# Shaping a nanobody against adenylate kinase

Our target is a bacterial adenylate kinase, the enzyme that interconverts ATP plus AMP and two molecules of ADP.

Target sequence: MNLILFGPPGVGKGTQATRLKERFNLLHLSTGEALRQEVKNQTPLGLKAKAAMDKGELVSDDIVVGIVVNAIGNLSDKAGVMLDGFPRNIPQAERLDKMMSENGIHIDHVVSLEADREIILKRLSGRRFCDHCGKDYNIYFSPPKVKGECDHCDGGRLVLRADDNEKVHLDRLNVYERQTEPLKQYYANQGLLRPINGMAAVEEVFSEISKIIG

Starting nanobody: QVQLQESGGGLVQAGGSLRLSCAASGRTSSIDIMGWFRQAPGKEREFVATVIWSTGTAVYADFVKGRFTLSRDNAKNMVYLQMNSLKPEDTAVYYCGAGDVPYPTDNESNYDYWGQGTQVTVSS

Predicted structure:
Amino acid sequence: MNLILFGPPGVGKGTQATRLKERFNLLHLSTGEALRQEVKNQTPLGLKAKAAMDKGELVSDDIVVGIVVNAIGNLSDKAGVMLDGFPRNIPQAERLDKMMSENGIHIDHVVSLEADREIILKRLSGRRFCDHCGKDYNIYFSPPKVKGECDHCDGGRLVLRADDNEKVHLDRLNVYERQTEPLKQYYANQGLLRPINGMAAVEEVFSEISKIIG
Amino acid sequence: QVQLQESGGGLVQAGGSLRLSCAASGRTSSIDIMGWFRQAPGKEREFVATVIWSTGTAVYADFVKGRFTLSRDNAKNMVYLQMNSLKPEDTAVYYCGAGDVPYPTDNESNYDYWGQGTQVTVSS
């Protein structure tokens, strides 16, 4: 059973991926690890990739897709793969489909963790914590009783985390949407897209995915 | 999270030089490639150069080969783009990108983190 997993930043995709991997005995496929193994094993594709990198050249989509297809075709102790972060554009998706078909393998489900853009932005940009006691707040969904003040301690002020820059979160979401929306349509046109409410509780999201694939 | 900050942009005469810098902070151990794209008004973002973080091997778009040099400083988590022999056509906002794929790619989809951009203007 071969899956693609889509989800915007902040939806909890990593948590679901870990649970699905364990529950269904899936290989969570990394293109980086697959590439390293092809190079180590001196396969034709591994040698092409190494030659390109040694010459200061780009590694083509054909090489990357081929390495992914080899990894899927060579499973021994896994029930299938879960692709996360691949394909990343339409040319890769089209090439993946062609090469998989040539090898008698296919994608069974494209699981898309759906989220409302405005809600995700508020979840990411609204995070605050008390600089005194560390209690977490969200100015939109779990605000303090008094704006900017901690409910638990005297004089604690609500501040942003150092790595919770709103611009960074917005940029990541925009990249995800620009990259992934065409891919969703591509797989929907094939009847493979499985939209899941990513805003539900972790257990509910996992249960809904498990019903679809299991 | 990885945060990227560009610097070094500005106005320069044709034939001149600029050096762009990009500083990475946060969880920088996840960076496998780091590089530069640019976007002129009304155009799509286009690949300029990228470096494999572990080896320092740089790859360039054809239109900048021989004029631009990309280097990295692992200790400071920095990449530098030395731009020589600048032309008016090089006028654009230059964006630093970072990704976790261990191969050089001109596909912006493989870059998960982006800076805010720095303007480069080359006057004739």

The site spans helices and loops. On the target, L35, M53, L58, V59 and V64 offer hydrophobic surface, while D61, R88, N89, D163, R172 and Q179 offer charges and hydrogen bonds. Our nanobody meets them mainly through CDR3, with help from CDR2 and the framework.

Numbering is sequential along each chain rather than by an antibody scheme, and residues belong to the nanobody unless I assign them to the target. Every structure and every effect on binding here is a computed prediction, with nothing measured.

## 1. T57V+D106Y

We begin with T57V+D106Y, and it ranks far worse than the starting design. Originally, T57 in CDR2 grazes target M53 and G56, and D106 in CDR3 rests against target L58. The variant cannot be placed reliably on the target, so we have no new contacts to read. A bulky tyrosine may crowd the interface, but either substitution could be responsible.

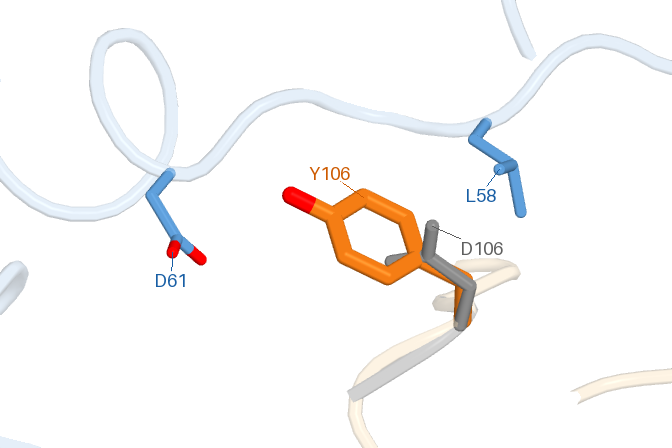
D106Y near target L58 and D61, with the old side chain gray, the new one orange and target residues blue. Throughout, dashed lines are the polar contacts of just the one model drawn; a bond that most other predictions lack is treated as absent in the text.

## 2. E108S+N110Q

Back on the starting design, E108S+N110Q ranks better, and we carry both forward. Position 108 has no lasting contact either way. N110 brushes target R88 and Q92, and the longer glutamine also just reaches target F86. Meanwhile, D100 loses its salt bridge to target R88. These contacts hardly explain the gain, and we cannot divide the credit.

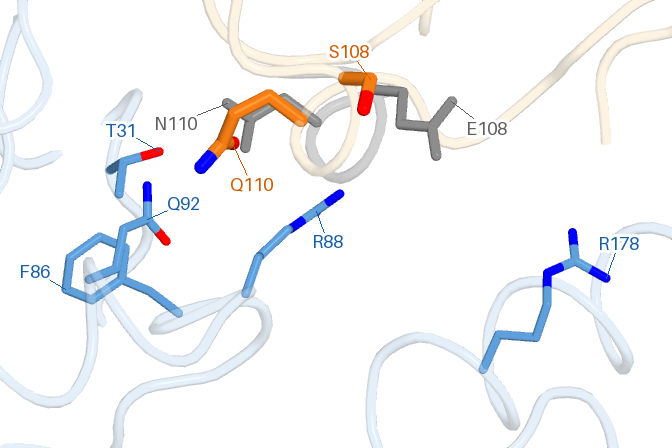
N110Q and E108S, with target T31, F86, R88, Q92 and R178.

## 3. V59P

Now take V59P in CDR2. It ranks better and joins the best design so far. Proline lies against target G56, E57 and L58, just as valine does, and nearby T57 now settles against target G56. Because proline restricts the backbone, a reasonable inference is that it holds CDR2 in a shape that suits this target loop.

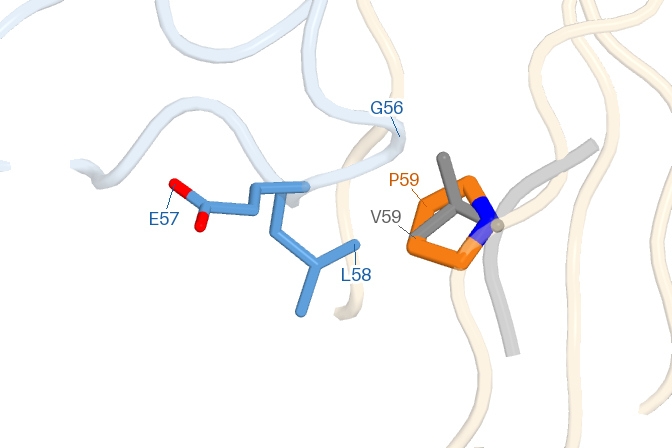
V59P beside target G56, E57 and L58.

## 4. P59I

At the same position, P59I ranks far worse, so proline stays. Isoleucine meets the same target residues, but things shift elsewhere. T57 leaves target G56, and Y103 loses its hydrogen bond and packing with target T31, although R27 gains contact with target D163 and P104 with target V59. Hydrophobicity alone seems insufficient here: a larger side chain without proline's constraint may disturb how the nanobody sits.

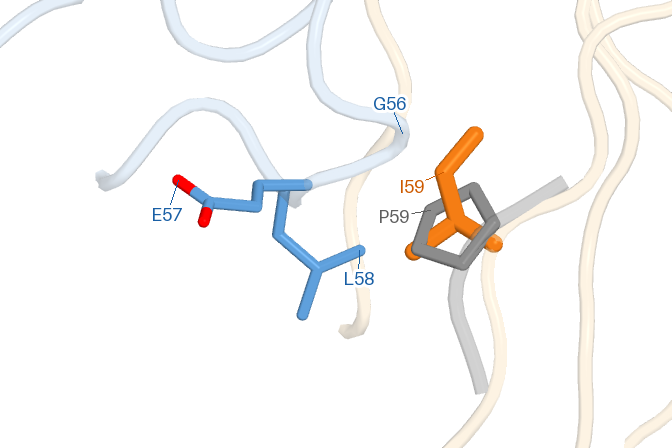
P59I beside target G56, E57 and L58.

## 5. V101T+Q110D

With V101T+Q110D, the design ranks far worse. The faint contact between V101 and target T31 disappears. Q110, which by now leans on target R88, becomes an aspartate that forms a salt bridge with it. That sounds attractive, yet Q3, Y103 and Y113 lose their packing against target V168, T31 and R172, respectively. The new charge pair apparently cannot make up for a poorer overall fit.

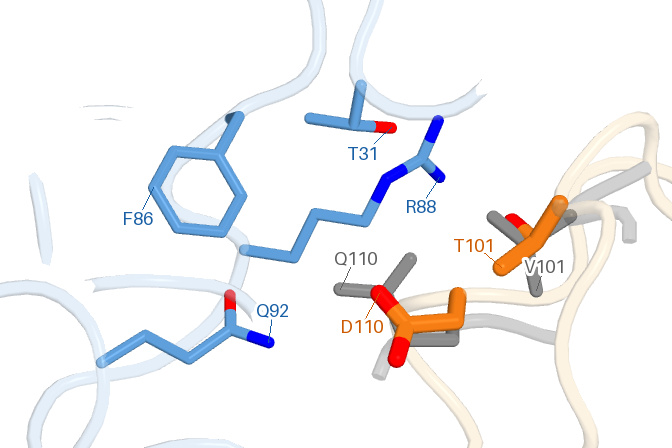
Q110D and V101T, with target T31, F86, R88 and Q92.

## 6. Y103M+S109Q

Y103M+S109Q also ranks far worse. Look at what it replaces. Y103 lies against target T31, L35, V59 and V64 and hydrogen-bonds to that threonine, while S109 makes backbone hydrogen bonds with target R88 and Q179. The variant yields no trustworthy arrangement of the complex. Methionine lacks both the ring and the hydroxyl, a plausible cause, though the larger residue at 109 may contribute.

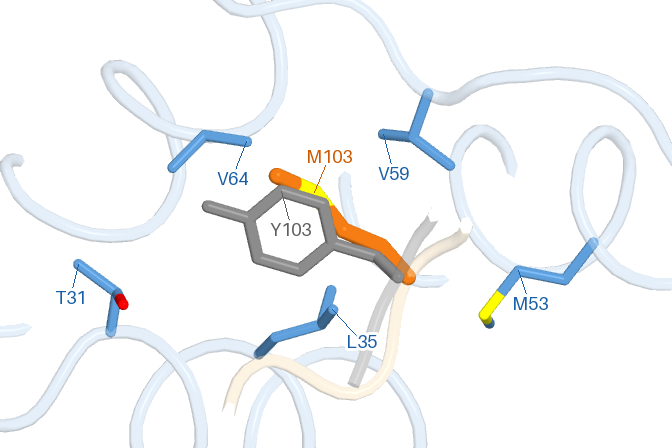
Y103M among target T31, L35, M53, V59 and V64.

## 7. N107L+S109E

Next comes N107L+S109E, which ranks worse. N107 hydrogen-bonds to target D61 and N89, whereas leucine's side chain cannot, and only skims them. Glutamate at 109 keeps the backbone hydrogen bonds and adds its own bond to target N89. I would suspect the loss of asparagine in these polar surroundings, but this step does not isolate it.

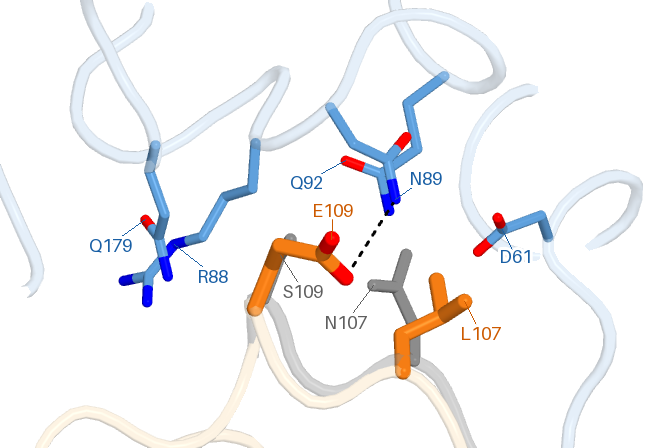
S109E and N107L, with target D61, R88, N89, Q92 and Q179.

## 8. Y111Q+Y113E

The pair Y111Q+Y113E ranks far worse, leaving the design from step 3 in place. Position 111 only grazes target R88, before and after. At 113, a ring lying against target R172 gives way to a salt bridge with it, while Q3 loses target V168 and Y103 loses target T31. Arginine offers a flat surface as well as a charge, and tyrosine may suit it better here. Losing Y111 could also alter the loop's shape.

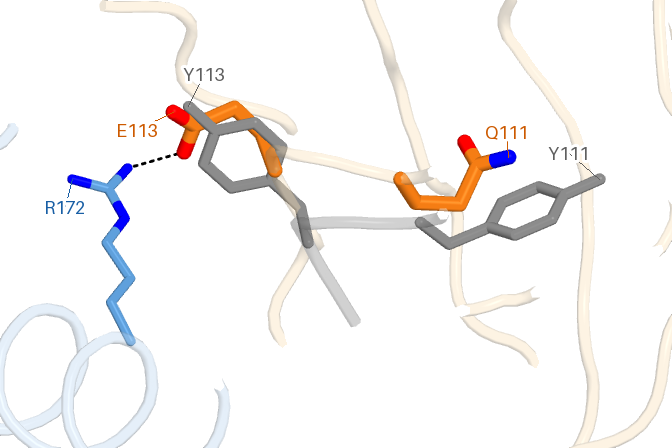
Y113E and Y111Q, with target R172.

## 9. D32K+I52L

D32K+I52L ranks better and becomes the best design so far. Position 32, in CDR1, makes no consistent target contact with either charge. I52 touches target M53 in the starting design but no longer does so steadily, and leucine restores that contact. Its different branching may fit the methionine more comfortably, although an indirect effect of the charge reversal remains possible.

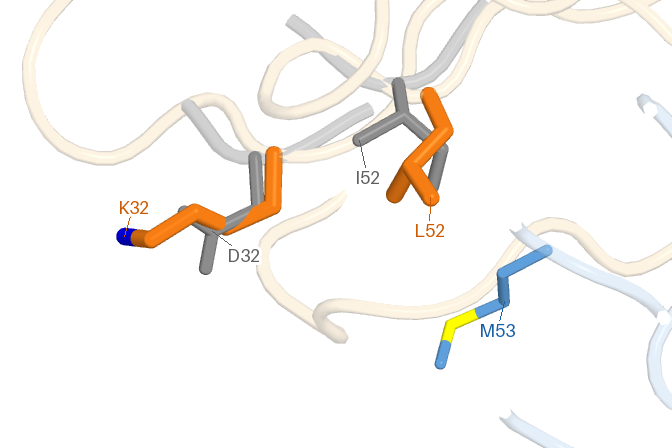
I52L and D32K, with target M53.

## 10. Q110D

Here we see Q110D alone, and it ranks worse. Where glutamine simply rests against target R88, aspartate makes a salt bridge and a backbone hydrogen bond, and D100 regains its own bridge to that arginine. However, the new carboxylate sits close to target D61, and Q1 loses a backbone hydrogen bond to target D163 and contact with target H169. Repulsion between the acids, or the loosened N-terminus, may outweigh the gains.

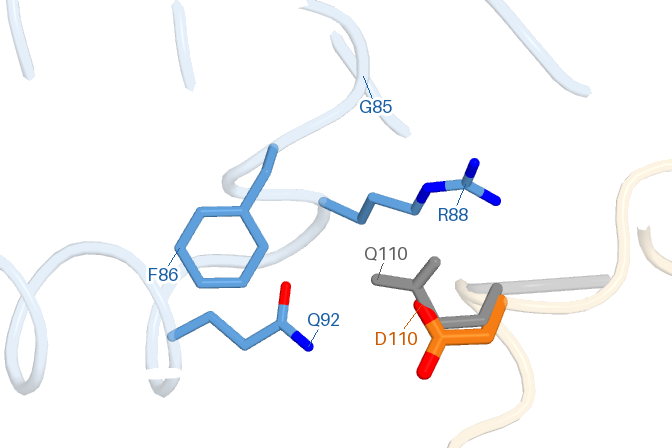
Q110D near target G85, F86, R88 and Q92.

## 11. Y103N

What about Y103N? It ranks far worse. Tyrosine spans target L35, V59 and V64 while hydrogen-bonding to target T31, and with asparagine no dependable binding geometry emerges. This time the substitution stands alone, so we can assign the loss to position 103. A short, polar amide probably cannot cover that hydrophobic surface.

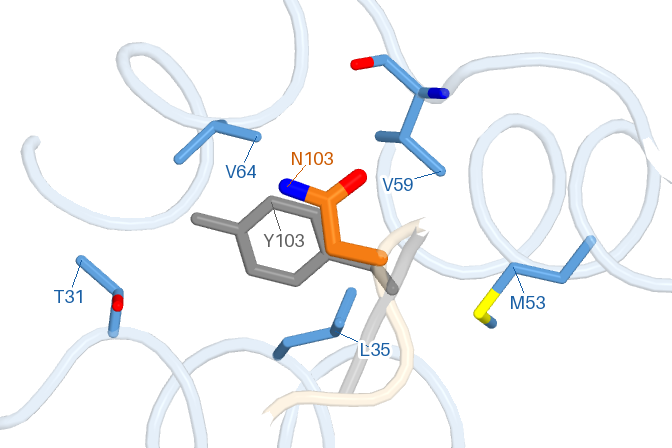
Y103N among target T31, L35, M53, V59 and V64.

## 12. T55V+P104Y

Making T55V+P104Y gives a design that ranks far worse. Position 55 loses its light touch on target M53. Tyrosine at 104 keeps proline's contacts with target M53 and L58 and its backbone hydrogen bond to target V59, and extends to target G56 and E57. But L52 and T57 lose their hold on target M53, which Y103 now meets, and Q1 leaves target H169. Perhaps the large ring displaces CDR2, though T55V may share the blame.

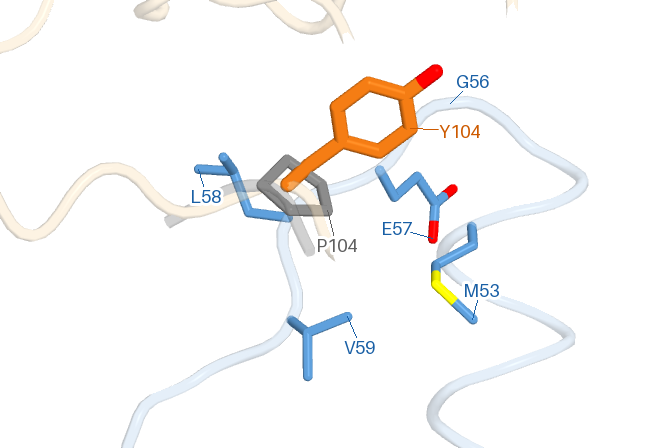
P104Y beside target M53, G56, E57, L58 and V59.

## 13. P59L+N107R

P59L+N107R ranks far worse. It replaces both the proline against target G56, E57 and L58 and the asparagine bonded to target D61 and N89. The variant's placement is too uncertain to interpret. The result echoes steps 4 and 7, without telling us which substitution costs more.

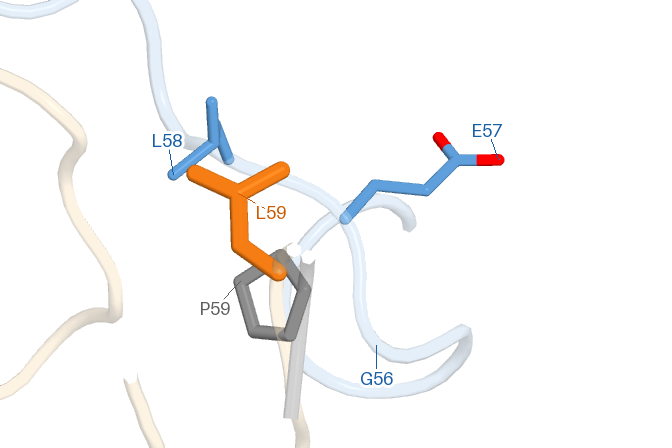
P59L, laid onto the earlier design's pose, beside target G56, E57 and L58.

## 14. T55P+S109D

For T55P+S109D, the ranking is worse. Aspartate preserves serine's backbone hydrogen bonds and adds a bond to target N89. In CDR2, positions 55 and 52 lose touch with target M53, and T57 moves its hydrogen bond from that residue's backbone to that of target G56. Q1 also loses target H169. Proline may bend CDR2 unfavorably here, but we cannot clear the acid at 109.

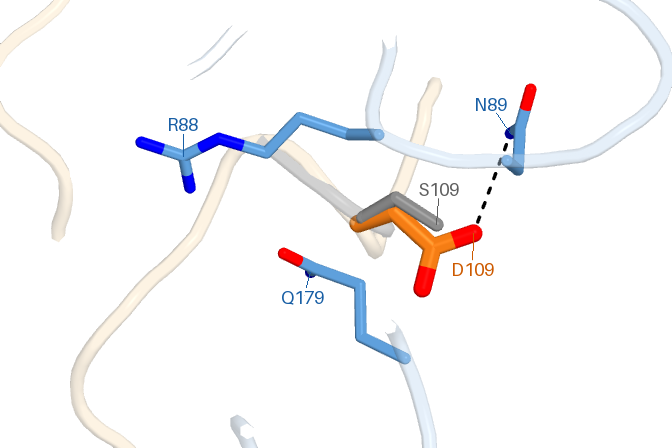
S109D near target R88, N89 and Q179.

## 15. I33A+Q110D

We turn to I33A+Q110D, which ranks far worse. Aspartate again bridges to target R88, while N107 loses its hydrogen bond to target D61 and L52 leaves target M53. New contacts appear between T57 and target M53, and between Q116 and target K167. Neither residue at 33 steadily touches the target, yet the drop exceeds that for Q110D alone, suggesting that I33 supports the binding loops from within.

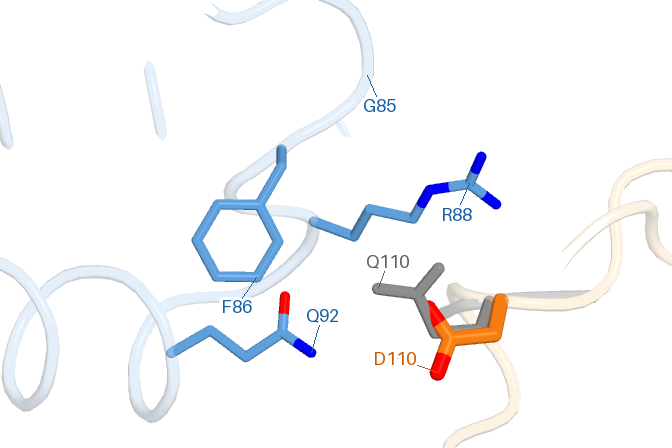
Q110D with target G85, F86, R88 and Q92.

## What this target wants

The overall best is the design from step 9. It carries D32K+I52L+V59P+E108S+N110Q and ranks far better than the start, with a confidently predicted interface.

Final nanobody: QVQLQESGGGLVQAGGSLRLSCAASGRTSSIKIMGWFRQAPGKEREFVATVLWSTGTAPYADFVKGRFTLSRDNAKNMVYLQMNSLKPEDTAVYYCGAGDVPYPTDNSSQYDYWGQGTQVTVSS

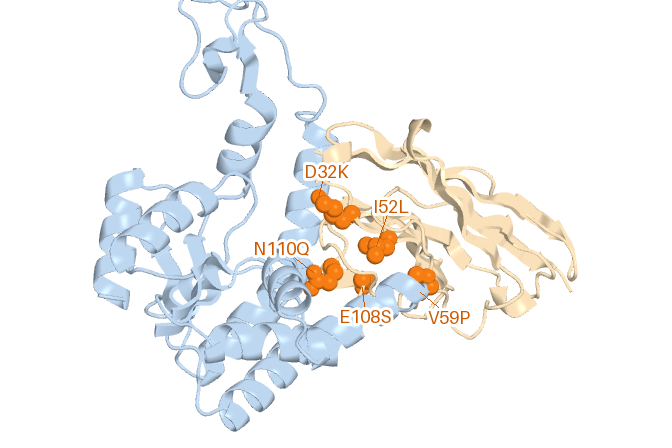
The final complex, with the target pale blue, the nanobody pale orange and side chains that differ from the start as orange spheres.

So what do the predictions favor? On the hydrophobic side, they favor tyrosine at 103, covering target L35, V59 and V64 and hydrogen-bonding to target T31, and proline at 59, against the target loop from G56 to L58. Single substitutions support both. With evidence only from paired substitutions, they also favor leucine at 52 against target M53 and a compact proline at 104.

On the polar side, they favor neutral glutamine at 110 beside target R88, whose charge D112 already pairs with. More tentatively, they favor asparagine at 107 for target D61 and N89, a small serine at 109, and tyrosine at 113 against target R172.

The predictions argue against a small polar residue at 103, larger aliphatic residues at 59, aspartate at 110, and trimming I33. Above all, they favor preserving the fit across the whole site: every design that introduces an acid to pair with a target arginine gains its salt bridge, loses contacts elsewhere and ranks worse.